Scientist: A phenylalanine sits at the very tip of the target's chain, bordering a largely helical site. The target is the sporulation initiation factor Spo0A-like protein from Longibaculum muris, possibly one domain of it, and the design is a 76-residue minibinder.

Target: MFNIRKQCVINSIKEIAKREGMTVAEVQEHFRGVIEEVRTSDDPEQQAMYCKLFGRKTPTPEEFIYVLSKQTGKVRF

Starting binder: SFAEELLDFFDYLEKESSGDIAKFFSLFKRRIEQNNPEAYNEAKPLFLVLKALLRKGAKLSLVFSFAEVIKKIFNQ

Colleague: The binder lies against that site mainly through its third and fourth helices. Every structure and binding outcome here is a computed prediction, with nothing measured.

Scientist: What happens to the binder with leucine in place of Phe2, lysine in place of Ala52 and arginine in place of Lys56?

Colleague: Together they are predicted to be helpful, so this variant becomes the baseline for comparison. On helix 3, Ala52 touches only the target's Val34, whereas lysine also reaches Val38, hydrogen-bonds to Gln46 and forms a salt bridge with Glu37. The binder's Arg56 pairs with that glutamate too, while its Arg55 lets go. Position 2 has no steady contact. No single substitution can take the credit.

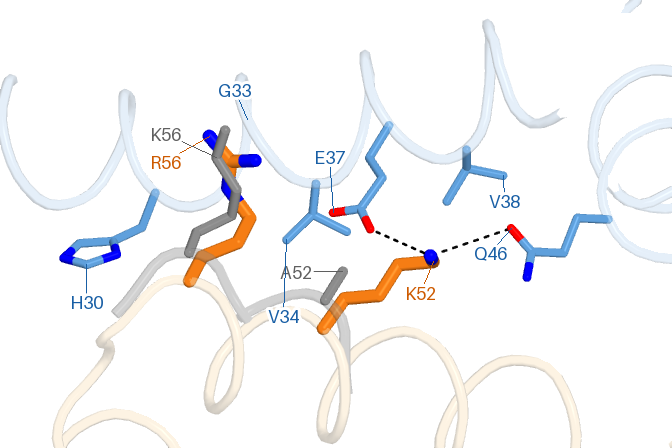
Lysine in place of Ala52 and arginine in place of Lys56, with old side chains gray, new ones orange, and target residues including Val34, Glu37 and Gln46 blue. Dashes in these pictures mark polar contacts in a single prediction; some don't hold up in repeat predictions, and the text doesn't count them.

Scientist: What about leucine in place of Ala58, arginine in place of Ser65 and leucine in place of Ile70?

Colleague: That set is predicted to be harmful, and the baseline stays. In the loop, Leu58 gains packing against the target's Glu20, Met22 and His30. On helix 4, however, Leu70 loses target Thr72, and Arg65 gives up serine's hydrogen bond to target Glu20. The arginine pairs with the target's Glu15 but sits near its Arg19, so charge repulsion may contribute.

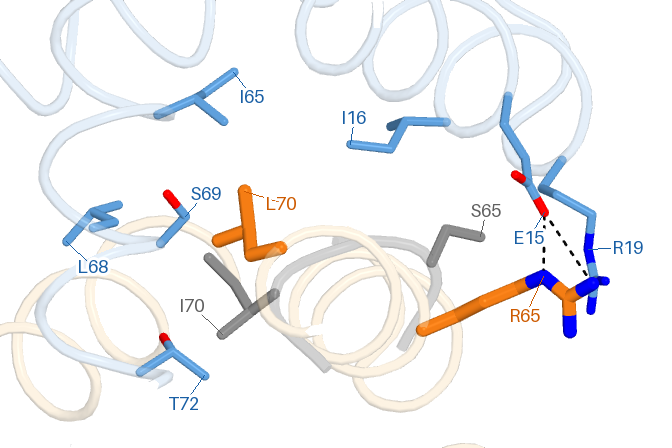
Leucine in place of Ile70 and arginine in place of Ser65, with target Glu15, Arg19, Leu68 and Thr72.

Scientist: And phenylalanine in place of Leu62?

Colleague: It is predicted to be helpful and joins the baseline. Leucine at this helix 4 position rests on the target's His30. The ring also reaches target Ile16, Glu20, Met22, Val27 and Phe31, with a backbone hydrogen bond to Glu20. It probably fills a largely hydrophobic hollow that leucine leaves partly empty.

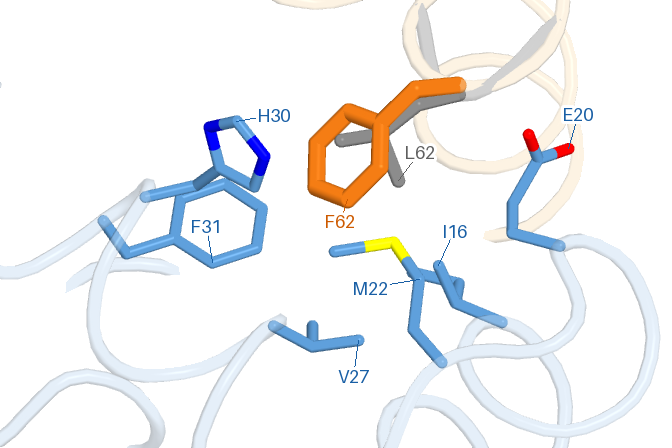
Phenylalanine in place of Leu62, among target Ile16, Glu20, Met22, Val27, His30 and Phe31.

Scientist: How does histidine in place of Phe74 fare?

Colleague: The prediction is that it is harmful, so phenylalanine stays. Near the end of helix 4, both rings touch target Gly73, and histidine adds a hydrogen bond to its backbone. Meanwhile the binder's Phe28 shifts from the target's Thr72 and Val75 to Phe77. A smaller, more polar ring may support this end of the target less well.

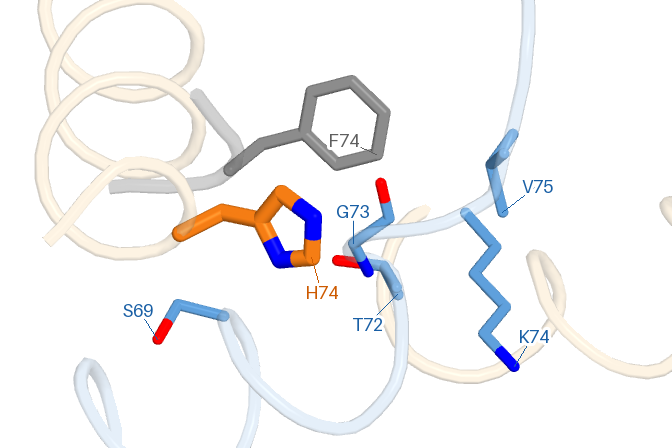
Histidine in place of Phe74, beside target Thr72, Gly73 and Val75.

Scientist: Take leucine in place of Ile70 with asparagine in place of Gln76.

Colleague: The pair is predicted to be harmless, with no gain to carry forward. Leu70 keeps the target's Ser69 but loses its Leu68 and Thr72, suggesting those two contacts are dispensable. Neither residue at the binder's tail makes steady contact.

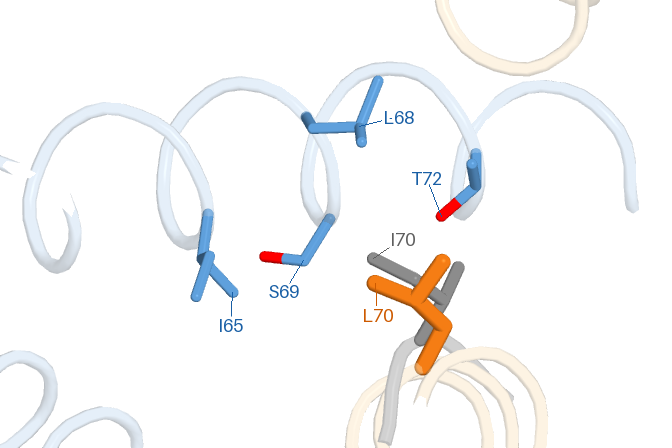
Leucine in place of Ile70, near target Leu68, Ser69 and Thr72.

Scientist: What of phenylalanine in place of Leu27 and valine in place of Leu53?

Colleague: This variant is predicted to be harmful and is dropped. On helix 2, Phe27 extends leucine's contact with target Phe77 to Val75 and Arg76. On helix 3, the shorter Val53 loses target His30, and its neighbours lose packing on target Val34 and Val38. Looser packing there could be the cost, though neither substitution is isolated.

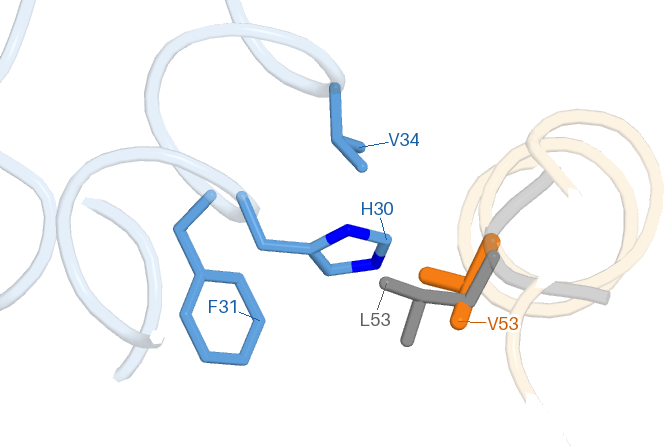
Valine in place of Leu53, with target His30, Phe31 and Val34.

Scientist: And arginine in place of Leu48?

Colleague: It is predicted to be harmless but no better, so the baseline holds. This helix 3 leucine touches the target's Val38, Gln46 and Met49. Arginine keeps the glutamine and exchanges the other two for a salt bridge with target Glu45, apparently an even trade.

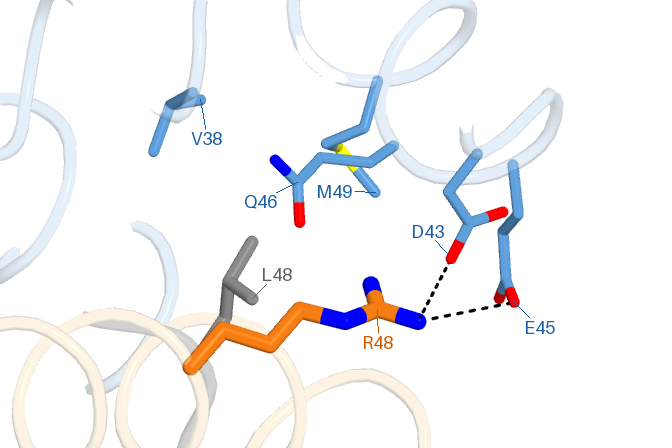
Arginine in place of Leu48, near target Val38, Glu45, Gln46 and Met49.

Scientist: What does tyrosine in place of Phe62 do?

Colleague: The predicted effect is harmful, and phenylalanine remains. Tyrosine still meets the target's Ile16, Glu20, Met22 and His30, but loses Val27, Phe31 and the backbone hydrogen bond. Its hydroxyl probably fits poorly among those nonpolar side chains, since burying a polar group without a partner is costly.

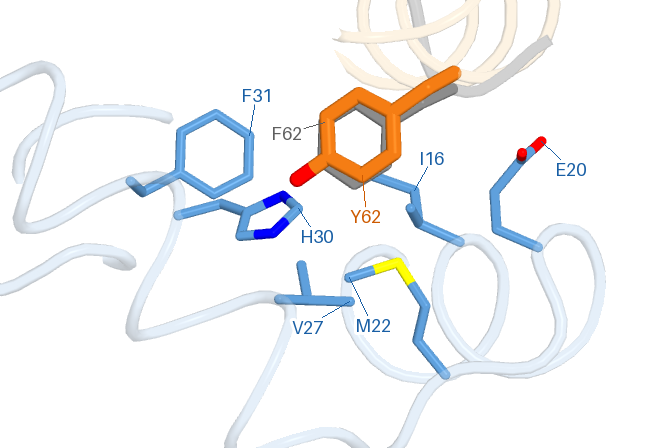
Tyrosine in place of Phe62, with target Ile16, Met22, Val27 and Phe31.

Scientist: How about valine in place of Phe62, plus tyrosine in place of Glu68?

Colleague: They are predicted to be harmful, and neither is kept. Valine retains only target Glu20 of the ring's partners, while Tyr68, further along helix 4, picks up target Glu15. Emptying the hollow is the likelier cause, consistent with the other variants at position 62.

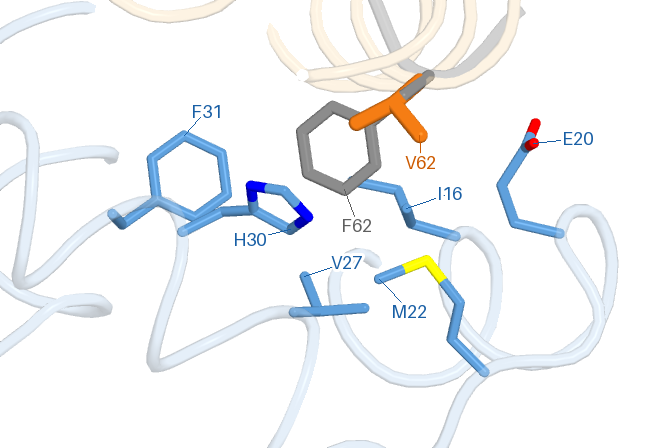
Valine in place of Phe62, with target Ile16, Glu20, Val27 and Phe31.

Scientist: Suppose there is isoleucine in place of Phe28.

Colleague: That is predicted to be neutral, leaving the baseline alone. This helix 2 side chain moves from the target's Thr72 and Val75 to its terminal Phe77, which the binder's Phe24 and Phe74 now touch too. One hydrophobic arrangement seems to stand in for another.

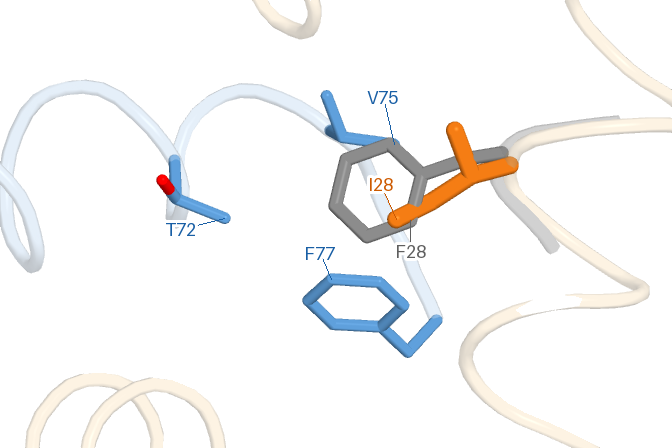
Isoleucine in place of Phe28, near target Thr72, Val75 and Phe77.

Scientist: What comes of tyrosine in place of Leu53, lysine in place of Arg56 and phenylalanine in place of Lys72?

Colleague: The combination is predicted to be very harmful and is discarded. In the baseline, Leu53 rests on target His30 and Val34, Arg56 lies against target Gly33 and Val34, and Lys72 only grazes target Glu15. The variant cannot be placed reliably on the target, so there are no new contacts to explain the result.

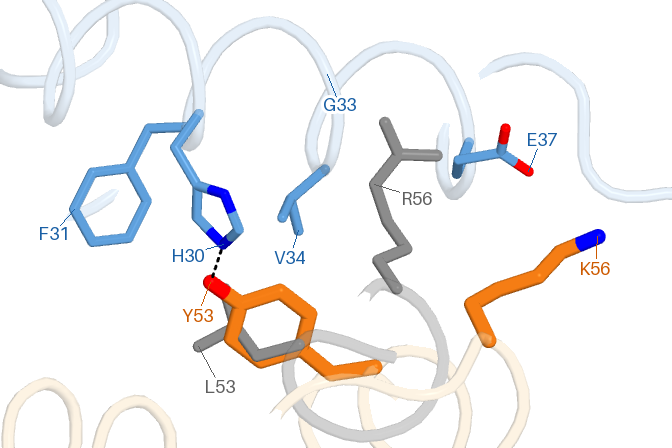
Tyrosine in place of Leu53 and lysine in place of Arg56, with target His30, Gly33 and Val34.

Scientist: And phenylalanine in place of Leu48?

Colleague: Predicted to be harmless, it brings no advantage and is not adopted. The ring keeps leucine's contacts with the target's Gln46 and Met49 while losing Val38. This position appears tolerant of quite different side chains.

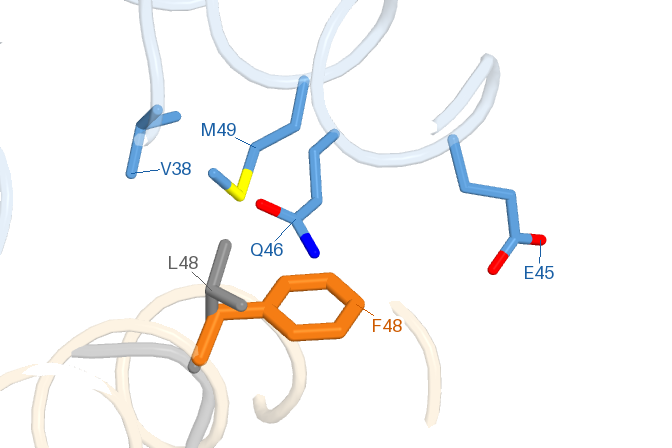
Phenylalanine in place of Leu48, beside target Val38, Gln46 and Met49.

Scientist: What if phenylalanine in place of Leu48 comes with leucine in place of Ala58?

Colleague: The two are predicted to be helpful, and both enter the baseline. Phe48 lies against target Glu45, Gln46 and Met49. Leu58 settles on target His30, which alanine hardly reaches, and the binder's Arg56 gains a hydrogen bond to that histidine. Since Phe48 alone changes little, the benefit probably comes from Leu58 or the pairing. The earlier harmful variant containing Leu58 may therefore have suffered from its other substitutions.

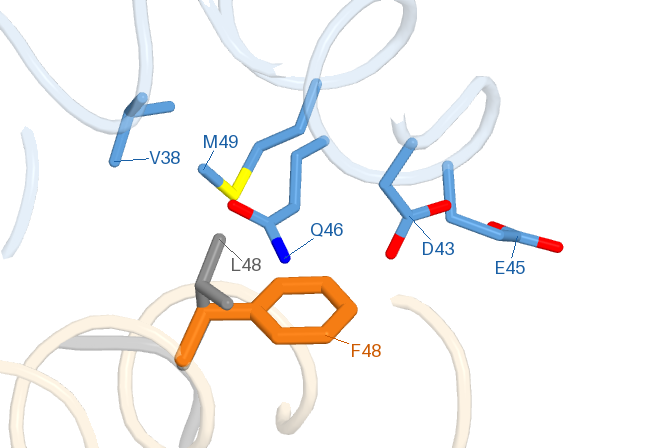
Phenylalanine in place of Leu48, with target Glu45, Gln46 and Met49.

Scientist: Consider isoleucine in place of Leu46, alanine in place of Ser65 and histidine in place of Phe74.

Colleague: These are predicted to be strongly harmful, so the baseline stands. Ile46 on helix 3 makes firmer contact with the target's Leu68 and Thr72. But Ala65 lacks serine's hydrogen bonds to target Arg19 and Glu20, and His74 loses target Phe77 and a backbone hydrogen bond to target Ser69. Histidine is unfavorable alone on an earlier baseline, and removing the serine hydroxyl may compound that.

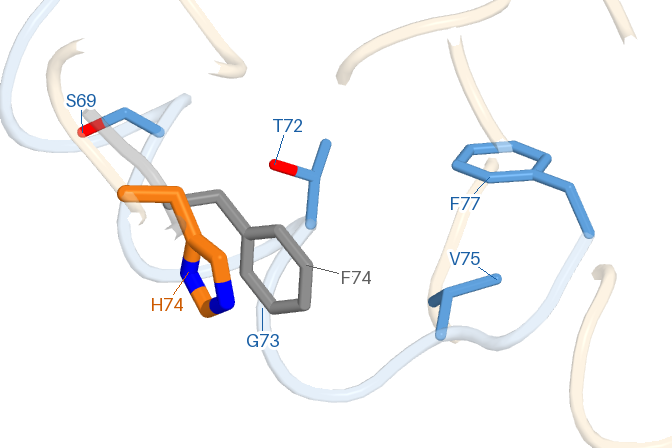
Histidine in place of Phe74, near target Ser69, Gly73 and Phe77.

Scientist: What about alanine in place of both Phe28 and Lys52?

Colleague: The variant is predicted to be harmless, though it is not kept. Position 28 swaps target Thr72 for Phe77. Ala52 holds the target's Val34 but gives up Glu37, Val38 and Gln46. The contacts do not explain why this costs so little, but neither large side chain looks essential here.

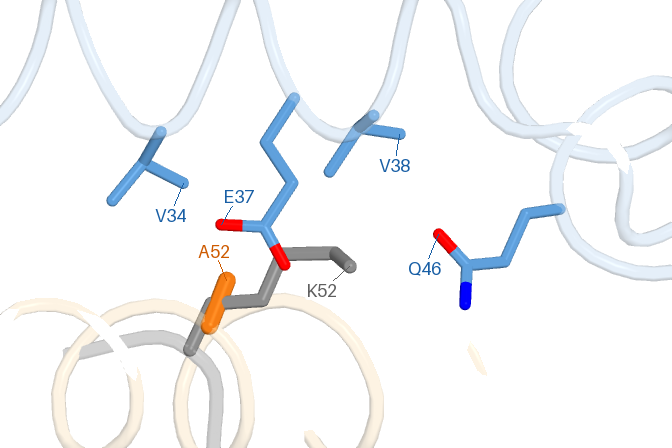
Alanine in place of Lys52, with target Val34, Glu37, Val38 and Gln46.

Scientist: And methionine in place of Phe66?

Colleague: The prediction is neutral, and the baseline is unchanged. This helix 4 ring touches the target's Phe31, Ile65 and Leu68, whereas methionine keeps only the first. A flexible hydrophobic chain may suffice, perhaps aided by a salt bridge that appears between binder Lys72 and target Glu15.

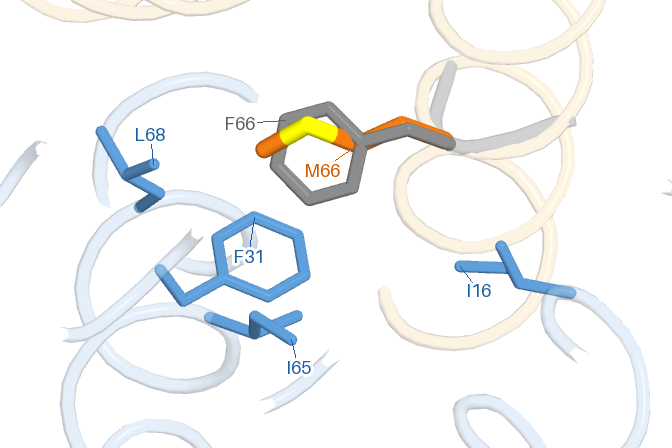
Methionine in place of Phe66, among target Phe31, Ile65 and Leu68.

Scientist: How does tryptophan in place of Phe74 fare?

Colleague: It is predicted to be very helpful and gives a new baseline. Phenylalanine touches the target's Gly73 and Phe77, with a backbone hydrogen bond to Ser69. Tryptophan spreads across target Thr72, Gly73 and Arg76 and hydrogen-bonds to the backbone of Ser69. Glycine leaves a helix surface open, which may suit a broad, flat ring. Histidine can also form a hydrogen bond here yet fares poorly, so ring size probably matters.

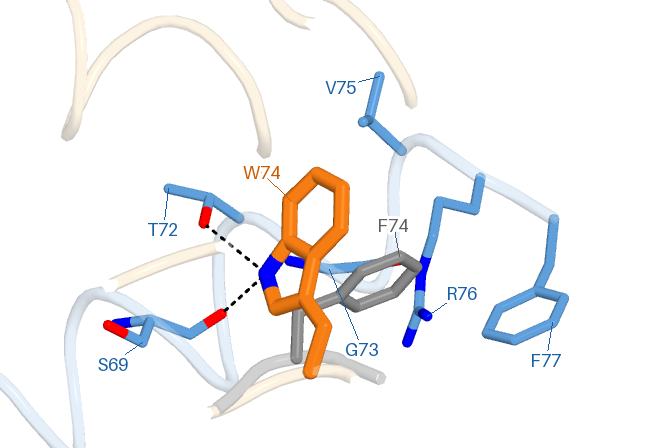
Tryptophan in place of Phe74, with target Ser69, Thr72, Gly73 and Arg76.

Scientist: Which design is best overall?

Colleague: That one, which is predicted to be far better than the start and has a confidently modelled interface. It carries Leu2, Phe48, Lys52, Arg56, Leu58, Phe62 and Trp74.

Final binder: SLAEELLDFFDYLEKESSGDIAKFFSLFKRRIEQNNPEAYNEAKPLFFVLKKLLRRGLKLSFVFSFAEVIKKIWNQ

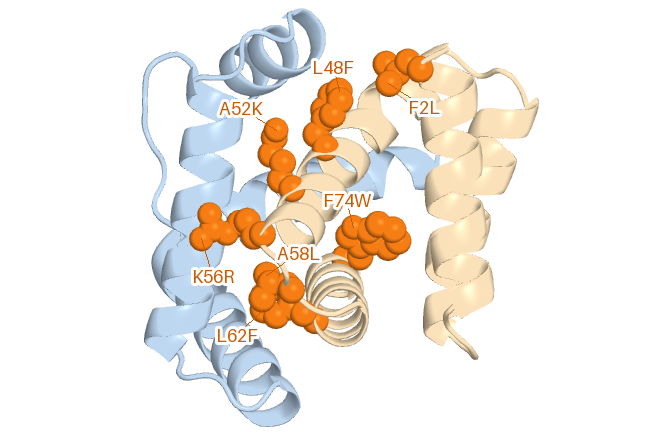
The whole final complex, with the target pale blue, the binder pale orange and side chains that differ from the start as orange spheres.

Scientist: So what does this target want from a binder?

Colleague: The predictions favor an aromatic anchor at each end of helix 4, both supported by single substitutions. Phe62 fits among the target's Ile16, Met22, Val27 and Phe31, and Trp74 covers its Gly73. With less certainty, they favor leucines at binder positions 53 and 58 near target His30 and Phe31, Ser65 bonding to target Glu20, and positive charge on helix 3 facing target Glu37. Binder positions 28, 48, 52, 66 and 70 tolerate some change.

They disfavor a smaller side chain or a hydroxyl-bearing ring at 62, and histidine at 74. Replacing the binder's Leu53 or Ser65 also looks risky, although that evidence comes only from combined substitutions.